# Interface mutations in a minibinder against a hemerythrin-like protein

The target was a hemerythrin-like domain-containing protein from Campylobacterales.

Target sequence: MIVQEELSMVAIPSMNDTHLEESLLINKLEAAAGSNDIKSTLATLKELLAHTSIHFSEEESMMQETNFPSYNSHKAEHDRHLSELAHIIKYFEEKRDTNAIMAYIKGNLESWMLDHVKTMDTLMAEYFQSANS

Starting minibinder sequence: MSNMDEFEEILAGVDLSNIEDATDGFVDAFRKYYDVAQEDPDIEFDFMDFNVVMPITLFKTYPSEDGKYLYNIKNEVYDKLKEALAELEQ

Co-folded model of the target and the binder:
């Protein structure tokens, strides 16, 4: 479970709102997988992919508008993560294994989310803040 | 048999009893998968299918280990798989 205190705050308030929404979806996914609820697990995985896709698209637009120097490496990590989520959905559709989804959440997804916000999104948001000043 | 079933079967043949050997074990399994996919036209090579099965296997195999430690191993494996793929595709 991601608790709000673990989530790094960045310089752009709307990004913090979006990151909180994403963390709530990850926690919802954990609850569904932990209950062995296959329908809810699949539905929440798809919600997470859709929300993350929109979130990444918005960040990428801002990176392009501000000529963010590390756009290519940040977008490459976005693309890698979206592909991972799509393949996790494919895996779950085939295997219906909620314990595997729990292992993925606890071992990979939570750490990735917290790390990405703390490092790449924090640097990016500070750049956006200074570009608008 | 799906690509993910093929990866799981190859990974089942890897000795993961010691976490210190896990990275090399996953890289060796990946190289074996690449060879199988080149020789069998019914298997479509998909790098990300392996990268989904690998962390799932890692975290299920070592459930008592620290999650951040396992996450760092996963990242190490991912980087080595990219290097191995670049070598294989030369």
């Amino acid at each position: 479970m991601i608790v709000q205190e673990e989530l790094s705050m960045v310089a752009i308030p709307s990004m913090n709102d979006t990151h909180l929404e994403e963390s709530l979806l990850i926690n919802k996914l954990e609850a569904a997988a932990g209950s062995n609820d296959i329908k809810s697990t699949l539905a929440t995985l798809k919600e997470l992919l859709a929300h993350t896709s929109i979130h990444f698209s918005e960040e990428e637009s801002m990176m392009q508008e501000t000529n963010f120097p590390s756009y290519n490496s940040h977008k490459a990590e976005h693309d890698r993560h979206l592909s991972e989520l799509a393949h996790i959905i494919k895996y779950f559709e085939e295997k219906r294994d909620t314990n595997a989804i729990m292992a993925y959440i606890k071992g990979n997804l939570e750490s990735w989310m917290l790390d990405h916000v703390k490092t790449m999104d924090t640097l990016m948001a500070e750049y956006f803040q200074s570009a608008n000043s | 048999m799906s690509n993910m079933d093929e990866f799981e079967e190859i990974l089942a043949g890897v000795d993961l009893s010691n976490i210190e050997d896990a990275t090399d074990g996953f890289v060796d399994a990946f190289r074996k998968y690449y060879d199988v996919a080149q020789e069998d036209p019914d298997i479509e090579f998909d790098f990300m299918d392996f990268n989904v099965v690998m962390p799932i296997t890692l975290f299920k195999t070592y459930p008592s280990e620290d999650g951040k430690y396992l996450y760092n191993i996963k990242n190490e494996v991912y980087d080595k798989l990219k290097e191995a793929l670049a070598e294989l595709e030369q």

All structures, and every gain, loss or lack of effect reported here, were computed rather than measured.

## Binder helix 3 and its flanking loops

In the first trial, I56V was predicted to weaken the interaction with the target. Ile56, on binder helix 3, rested against target Tyr91 and Ala100, and valine kept the same partners. Being a carbon shorter, it probably filled this hydrophobic space less completely. The starting sequence remained the working design.

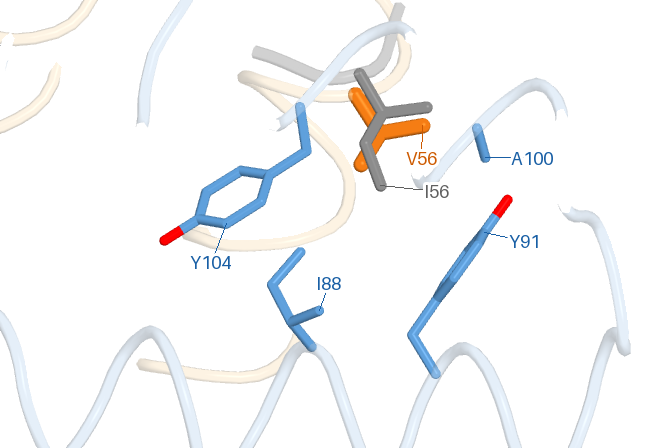
I56V near target Tyr91 and Ala100, with the old side chain in gray, the new one in orange and target residues in blue. Throughout, dashed lines are the polar contacts of just the one model drawn; only those that persist from model to model count as bonds in the text.

With F59M present, the binder's modelled hold on the target tightened. Phe59, on helix 3, had lain against target Ala103, Gly107 and Asn108, whereas methionine met Ala103 and Lys106. Binder Pro55 also gained contact with target Asn108, and binder Lys74 formed a salt bridge with target Glu84. The benefit may have come from this resettling of the interface more than from methionine's own contacts. F59M was carried forward.

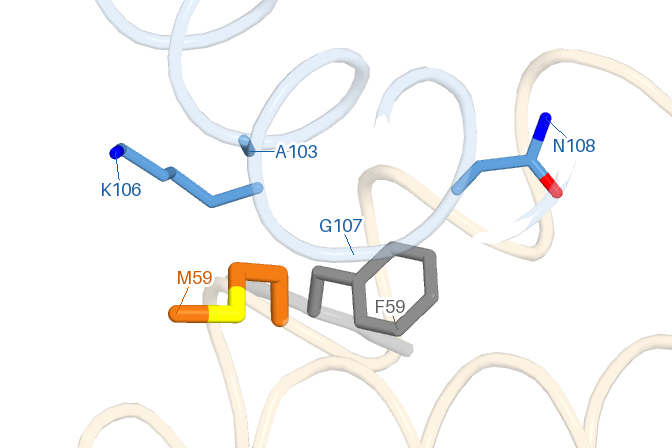
F59M beside target Ala103, Lys106, Gly107 and Asn108.

D46L left the design a far weaker predicted binder and was dropped. Asp46, in the loop before helix 3, had made a hydrogen bond to target His87 and a salt bridge with target Lys90. Leucine's side chain can do neither, and it found no lasting partner. The bridge from binder Asp49 to Lys90 also disappeared, along with some packing by binder Met48 and Val53, suggesting that Asp46 helped to position this whole stretch.

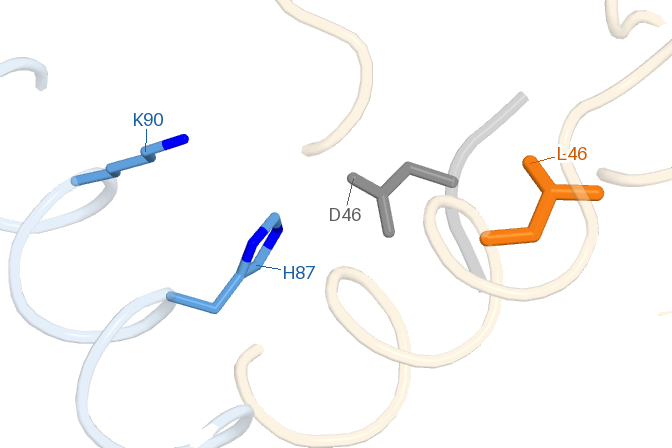
D46L with target His87 and Lys90.

For the P55M variant, binding was expected to be stronger than the working design's. Pro55 had touched only target Asn108, while methionine also reached target Ile88 and Tyr104, and binder Ile56 gained contact with Ile88. The longer side chain plausibly covered more hydrophobic surface. Replacing proline, which lacks a backbone amide hydrogen, may also have steadied helix 3. P55M joined F59M in the working design.

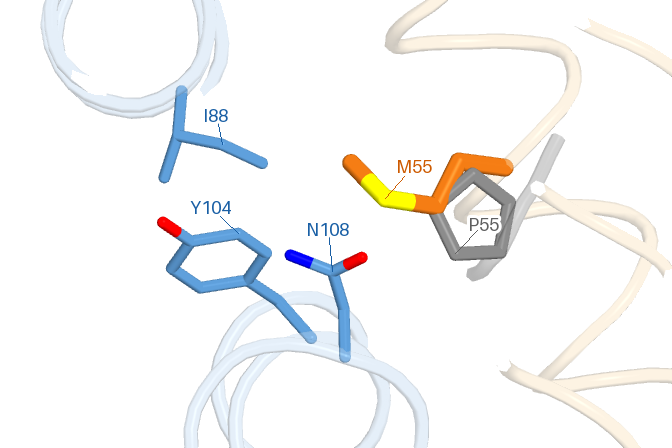
P55M with target Ile88, Tyr104 and Asn108.

The P63A variant looked neither better nor worse than the working design in the predictions. Neither residue at this loop position engaged the target steadily. Elsewhere, binder Tyr71 gained a backbone hydrogen bond with target Gly107, while binder Met55 and Ile56 lost target Ile88, among other shifts that may have offset one another. The working design was unchanged.

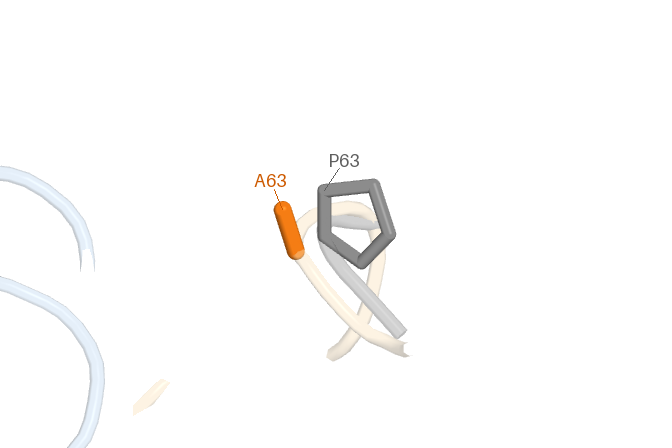
P63A, with no target residue close enough to be drawn.

## Contacts around target Glu84 to Lys95

Computationally, the binder carrying M4F and N51F bound comparably to the working design, and neither mutation was kept. On helix 1, Phe4 lay against target Lys90, Tyr91 and Glu94, as Met4 had. On helix 3, Phe51 settled against target Glu84, which Asn51 had only grazed. An aromatic ring may gain little beside an acidic residue, although the paired mutations could not be judged separately.

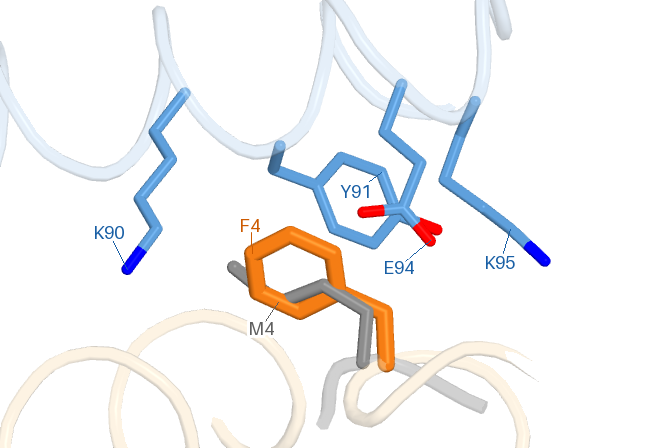
M4F with target Lys90, Tyr91, Glu94 and Lys95.

The main point about M4R with L70K was that the pair left the predicted interaction much as it was. Binder Arg4 retained methionine's partners and added a salt bridge with target Glu94, but it also brought a positive charge close to target Lys90, possibly cancelling the benefit. On helix 4, Lys70 only brushed target Gly107, as leucine had. The pair was set aside.

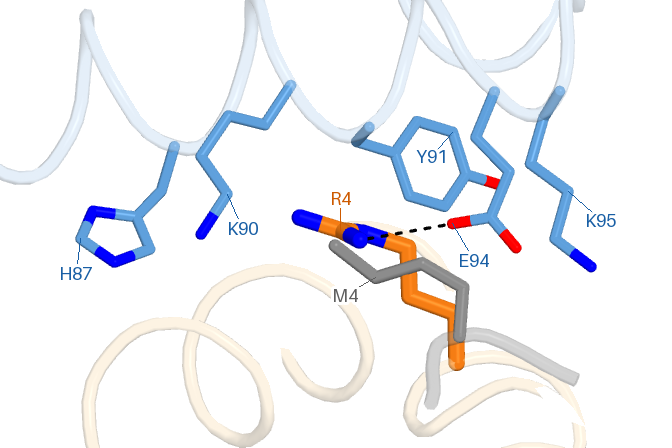
M4R with target Lys90, Tyr91 and Glu94.

With D49W in place, the computed hold on the target stayed about the same. Asp49, on helix 3, had touched target His87 and formed a salt bridge with target Lys90. Tryptophan gave up the charge pairing but contacted both residues and target Tyr91, so broader packing may have compensated. The working design kept Asp49.

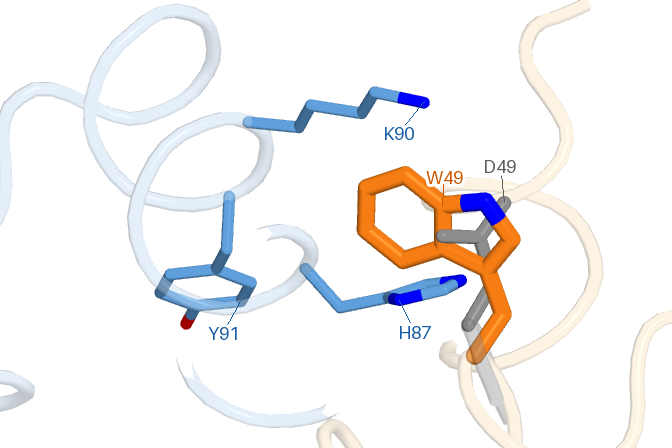
D49W with target His87, Lys90 and Tyr91.

E8D left the design an equally good predicted binder and was not adopted. Both glutamate and the shorter aspartate formed a salt bridge from helix 1 to target Lys95, suggesting that charge mattered more than reach here.

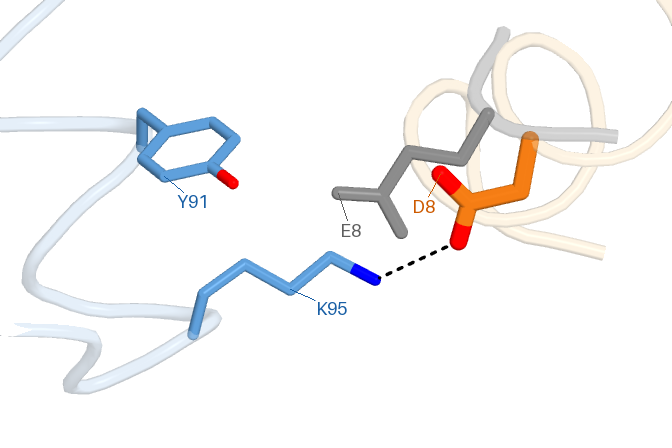
E8D with target Tyr91 and Lys95.

## Binder helix 4 and the amino-terminal region

For the variant with G67L and K68R, both on helix 4, binding was expected to be on par with the working design's. The original residues had only skimmed the target. Leu67 leaned on target Lys106, and Arg68 paired with target Asp115. However, other contacts were lost, including binder Met55's with target Ile88 and the bridge from binder Lys74 to target Glu84. The gains and losses may have balanced, and neither mutation was retained.

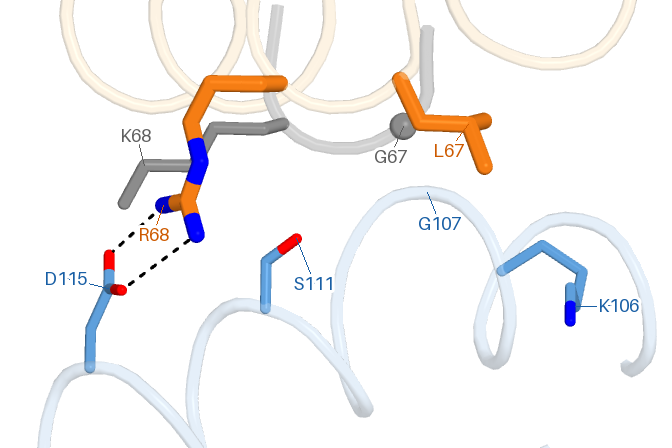
G67L and K68R with target Lys106, Gly107, Ser111 and Asp115.

The variant combining S2D and D5E looked like neither a better nor a worse binder when modelled. Binder Ser2 had hydrogen-bonded to target Glu94, while binder Asp5 had paired with target Lys95 but sat near the like charge of Glu94. Neither replacement held a steady contact. These terminal interactions may have been worth little, or reduced repulsion may have offset their loss. The pair was not carried forward.

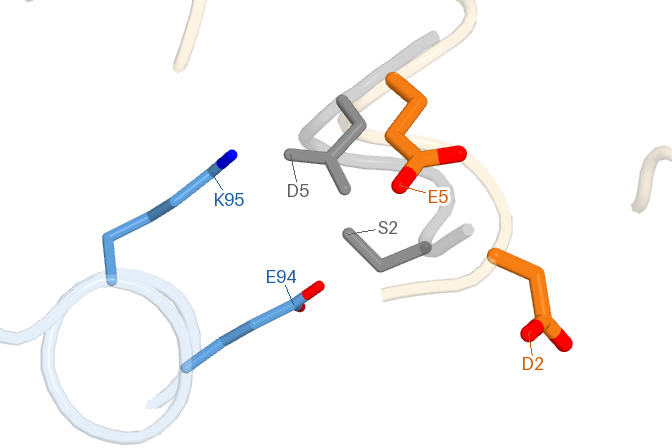
S2D and D5E with target Glu94 and Lys95.

Computationally, the binder carrying F7I and P63A bound more favorably than the working design, and both mutations were adopted. Neither position 7, on helix 1, nor loop position 63 contacted the target consistently before or after. Among the shifts elsewhere, binder Val52 gained contact with target Tyr91, and binder Tyr71 made a backbone hydrogen bond with target Gly107.

Because P63A alone had been neutral in the same background, the gain appeared to require F7I, by itself or in combination. Altered packing within the binder was one possibility, but the contacts gave no clear explanation, since most of the shifts had also accompanied P63A alone.

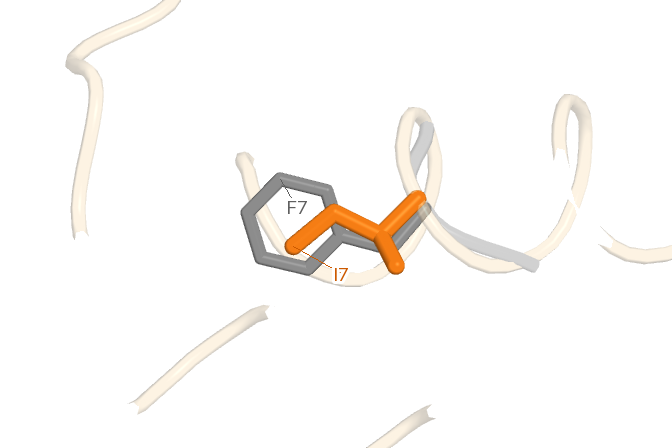
F7I, with no target residue near enough to be shown.

M4Q was predicted to weaken the interaction greatly and was rejected. Binder Met4 had nestled against target Lys90, Tyr91 and Glu94, but the variant could not be placed reliably on the target, so its contacts were unknown. Glutamine is similar to methionine in size but ends in a polar amide. Since phenylalanine and arginine had been tolerated in paired mutations, the site may need a hydrophobic or long, stackable side chain against the tyrosine ring.

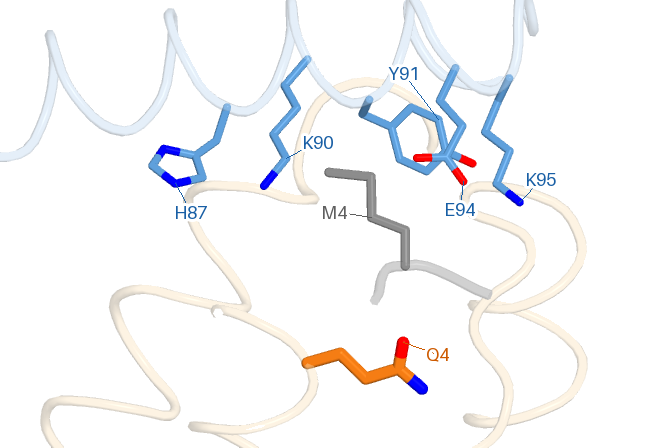
M4Q laid onto the earlier design's pose, near target Lys90, Tyr91 and Glu94.

## Contacts around target Ala103 to Asn108

With the reversion M59F, the modelled hold on the target was about unchanged, and Met59 stayed. Both side chains touched target Ala103, Gly107 and Asn108. Binder Lys60 gained contact with target Asn99, while binder Tyr71 lost its backbone bond to Gly107. Methionine's earlier advantage therefore seemed to depend on the surrounding sequence, which had since changed.

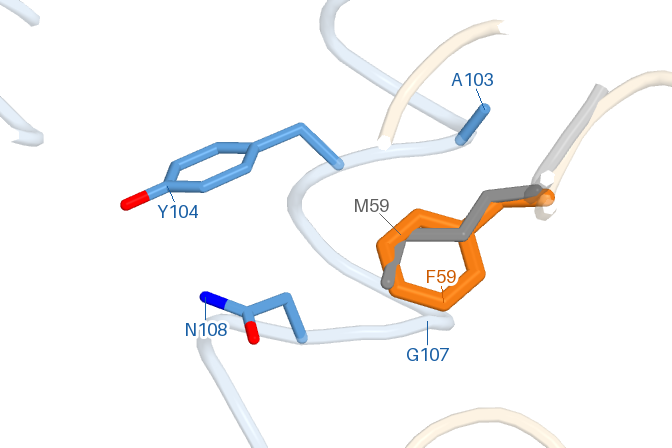
M59F with target Ala103, Tyr104, Gly107 and Asn108.

L70R left the design a comparable predicted binder and was not kept. Leu70, on helix 4, had rested on target Gly107, whereas arginine only grazed target Lys106 and Gly107. Binder Tyr71 again lost its backbone bond, while binder Asp46 gained a salt bridge with target Lys90. Leucine's contact apparently contributed little.

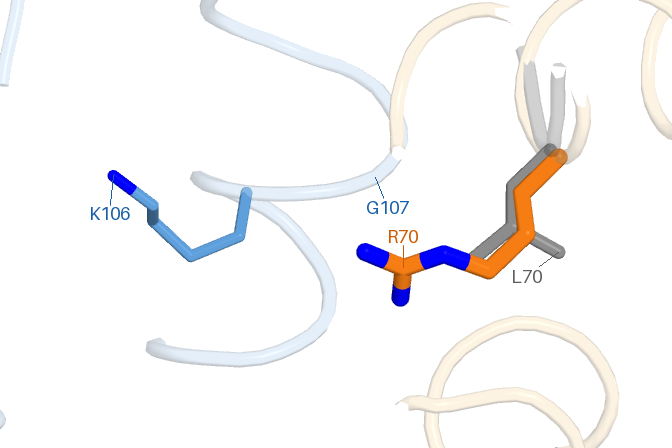
L70R with target Lys106 and Gly107.

For the M59V variant, binding was expected to match the working design's, and methionine was retained. Valine no longer reached target Asn108 but still covered Ala103 and Gly107, suggesting that a small hydrophobic side chain sufficed against these small residues.

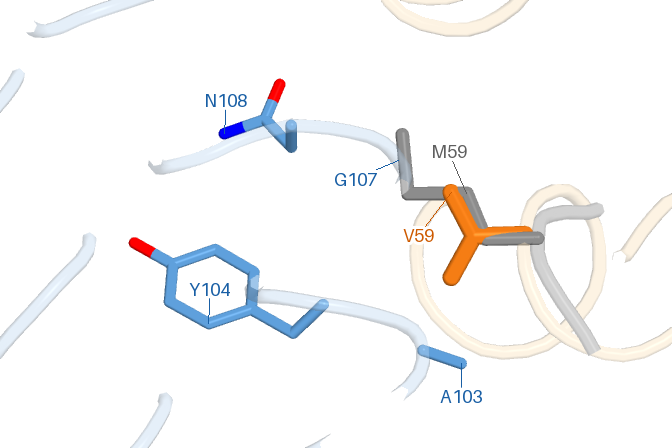
M59V with target Ala103, Tyr104, Gly107 and Asn108.

## The whole interface

The best design overall carried F7I, P55M, F59M and P63A. It was predicted to bind far better than the starting design, and its interface was modelled with confidence.

Final sequence: MSNMDEIEEILAGVDLSNIEDATDGFVDAFRKYYDVAQEDPDIEFDFMDFNVVMMITLMKTYASEDGKYLYNIKNEVYDKLKEALAELEQ

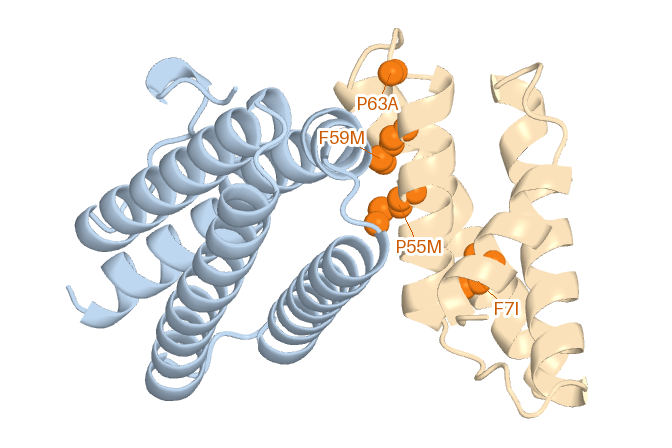
The final complex, with the target in pale blue, the binder in pale orange and side chains that differ from the start as orange spheres.

The predictions favored a hydrophobic face on binder helix 3, with methionine rather than proline at position 55, reaching target Tyr104, and isoleucine rather than valine at 56, against target Tyr91 and Ala100. They also favored binder Asp46 beside target His87 and Lys90, and a side chain such as methionine at binder position 4 that could lie against Tyr91. Away from the target, Ile7 together with Ala63 was preferred.

Binder position 59 accepted methionine, phenylalanine or valine in the final background, and the replacements tried at 2, 5, 8, 49, 51, 67, 68 and 70, many in pairs, brought no net gain. Binder Met48, Val52, Lys60 and Tyr71 were among the contacting residues never varied. The predictions favored avoiding leucine in place of the binder's acid at 46, glutamine at 4, a shortened side chain at 56 and proline at 55.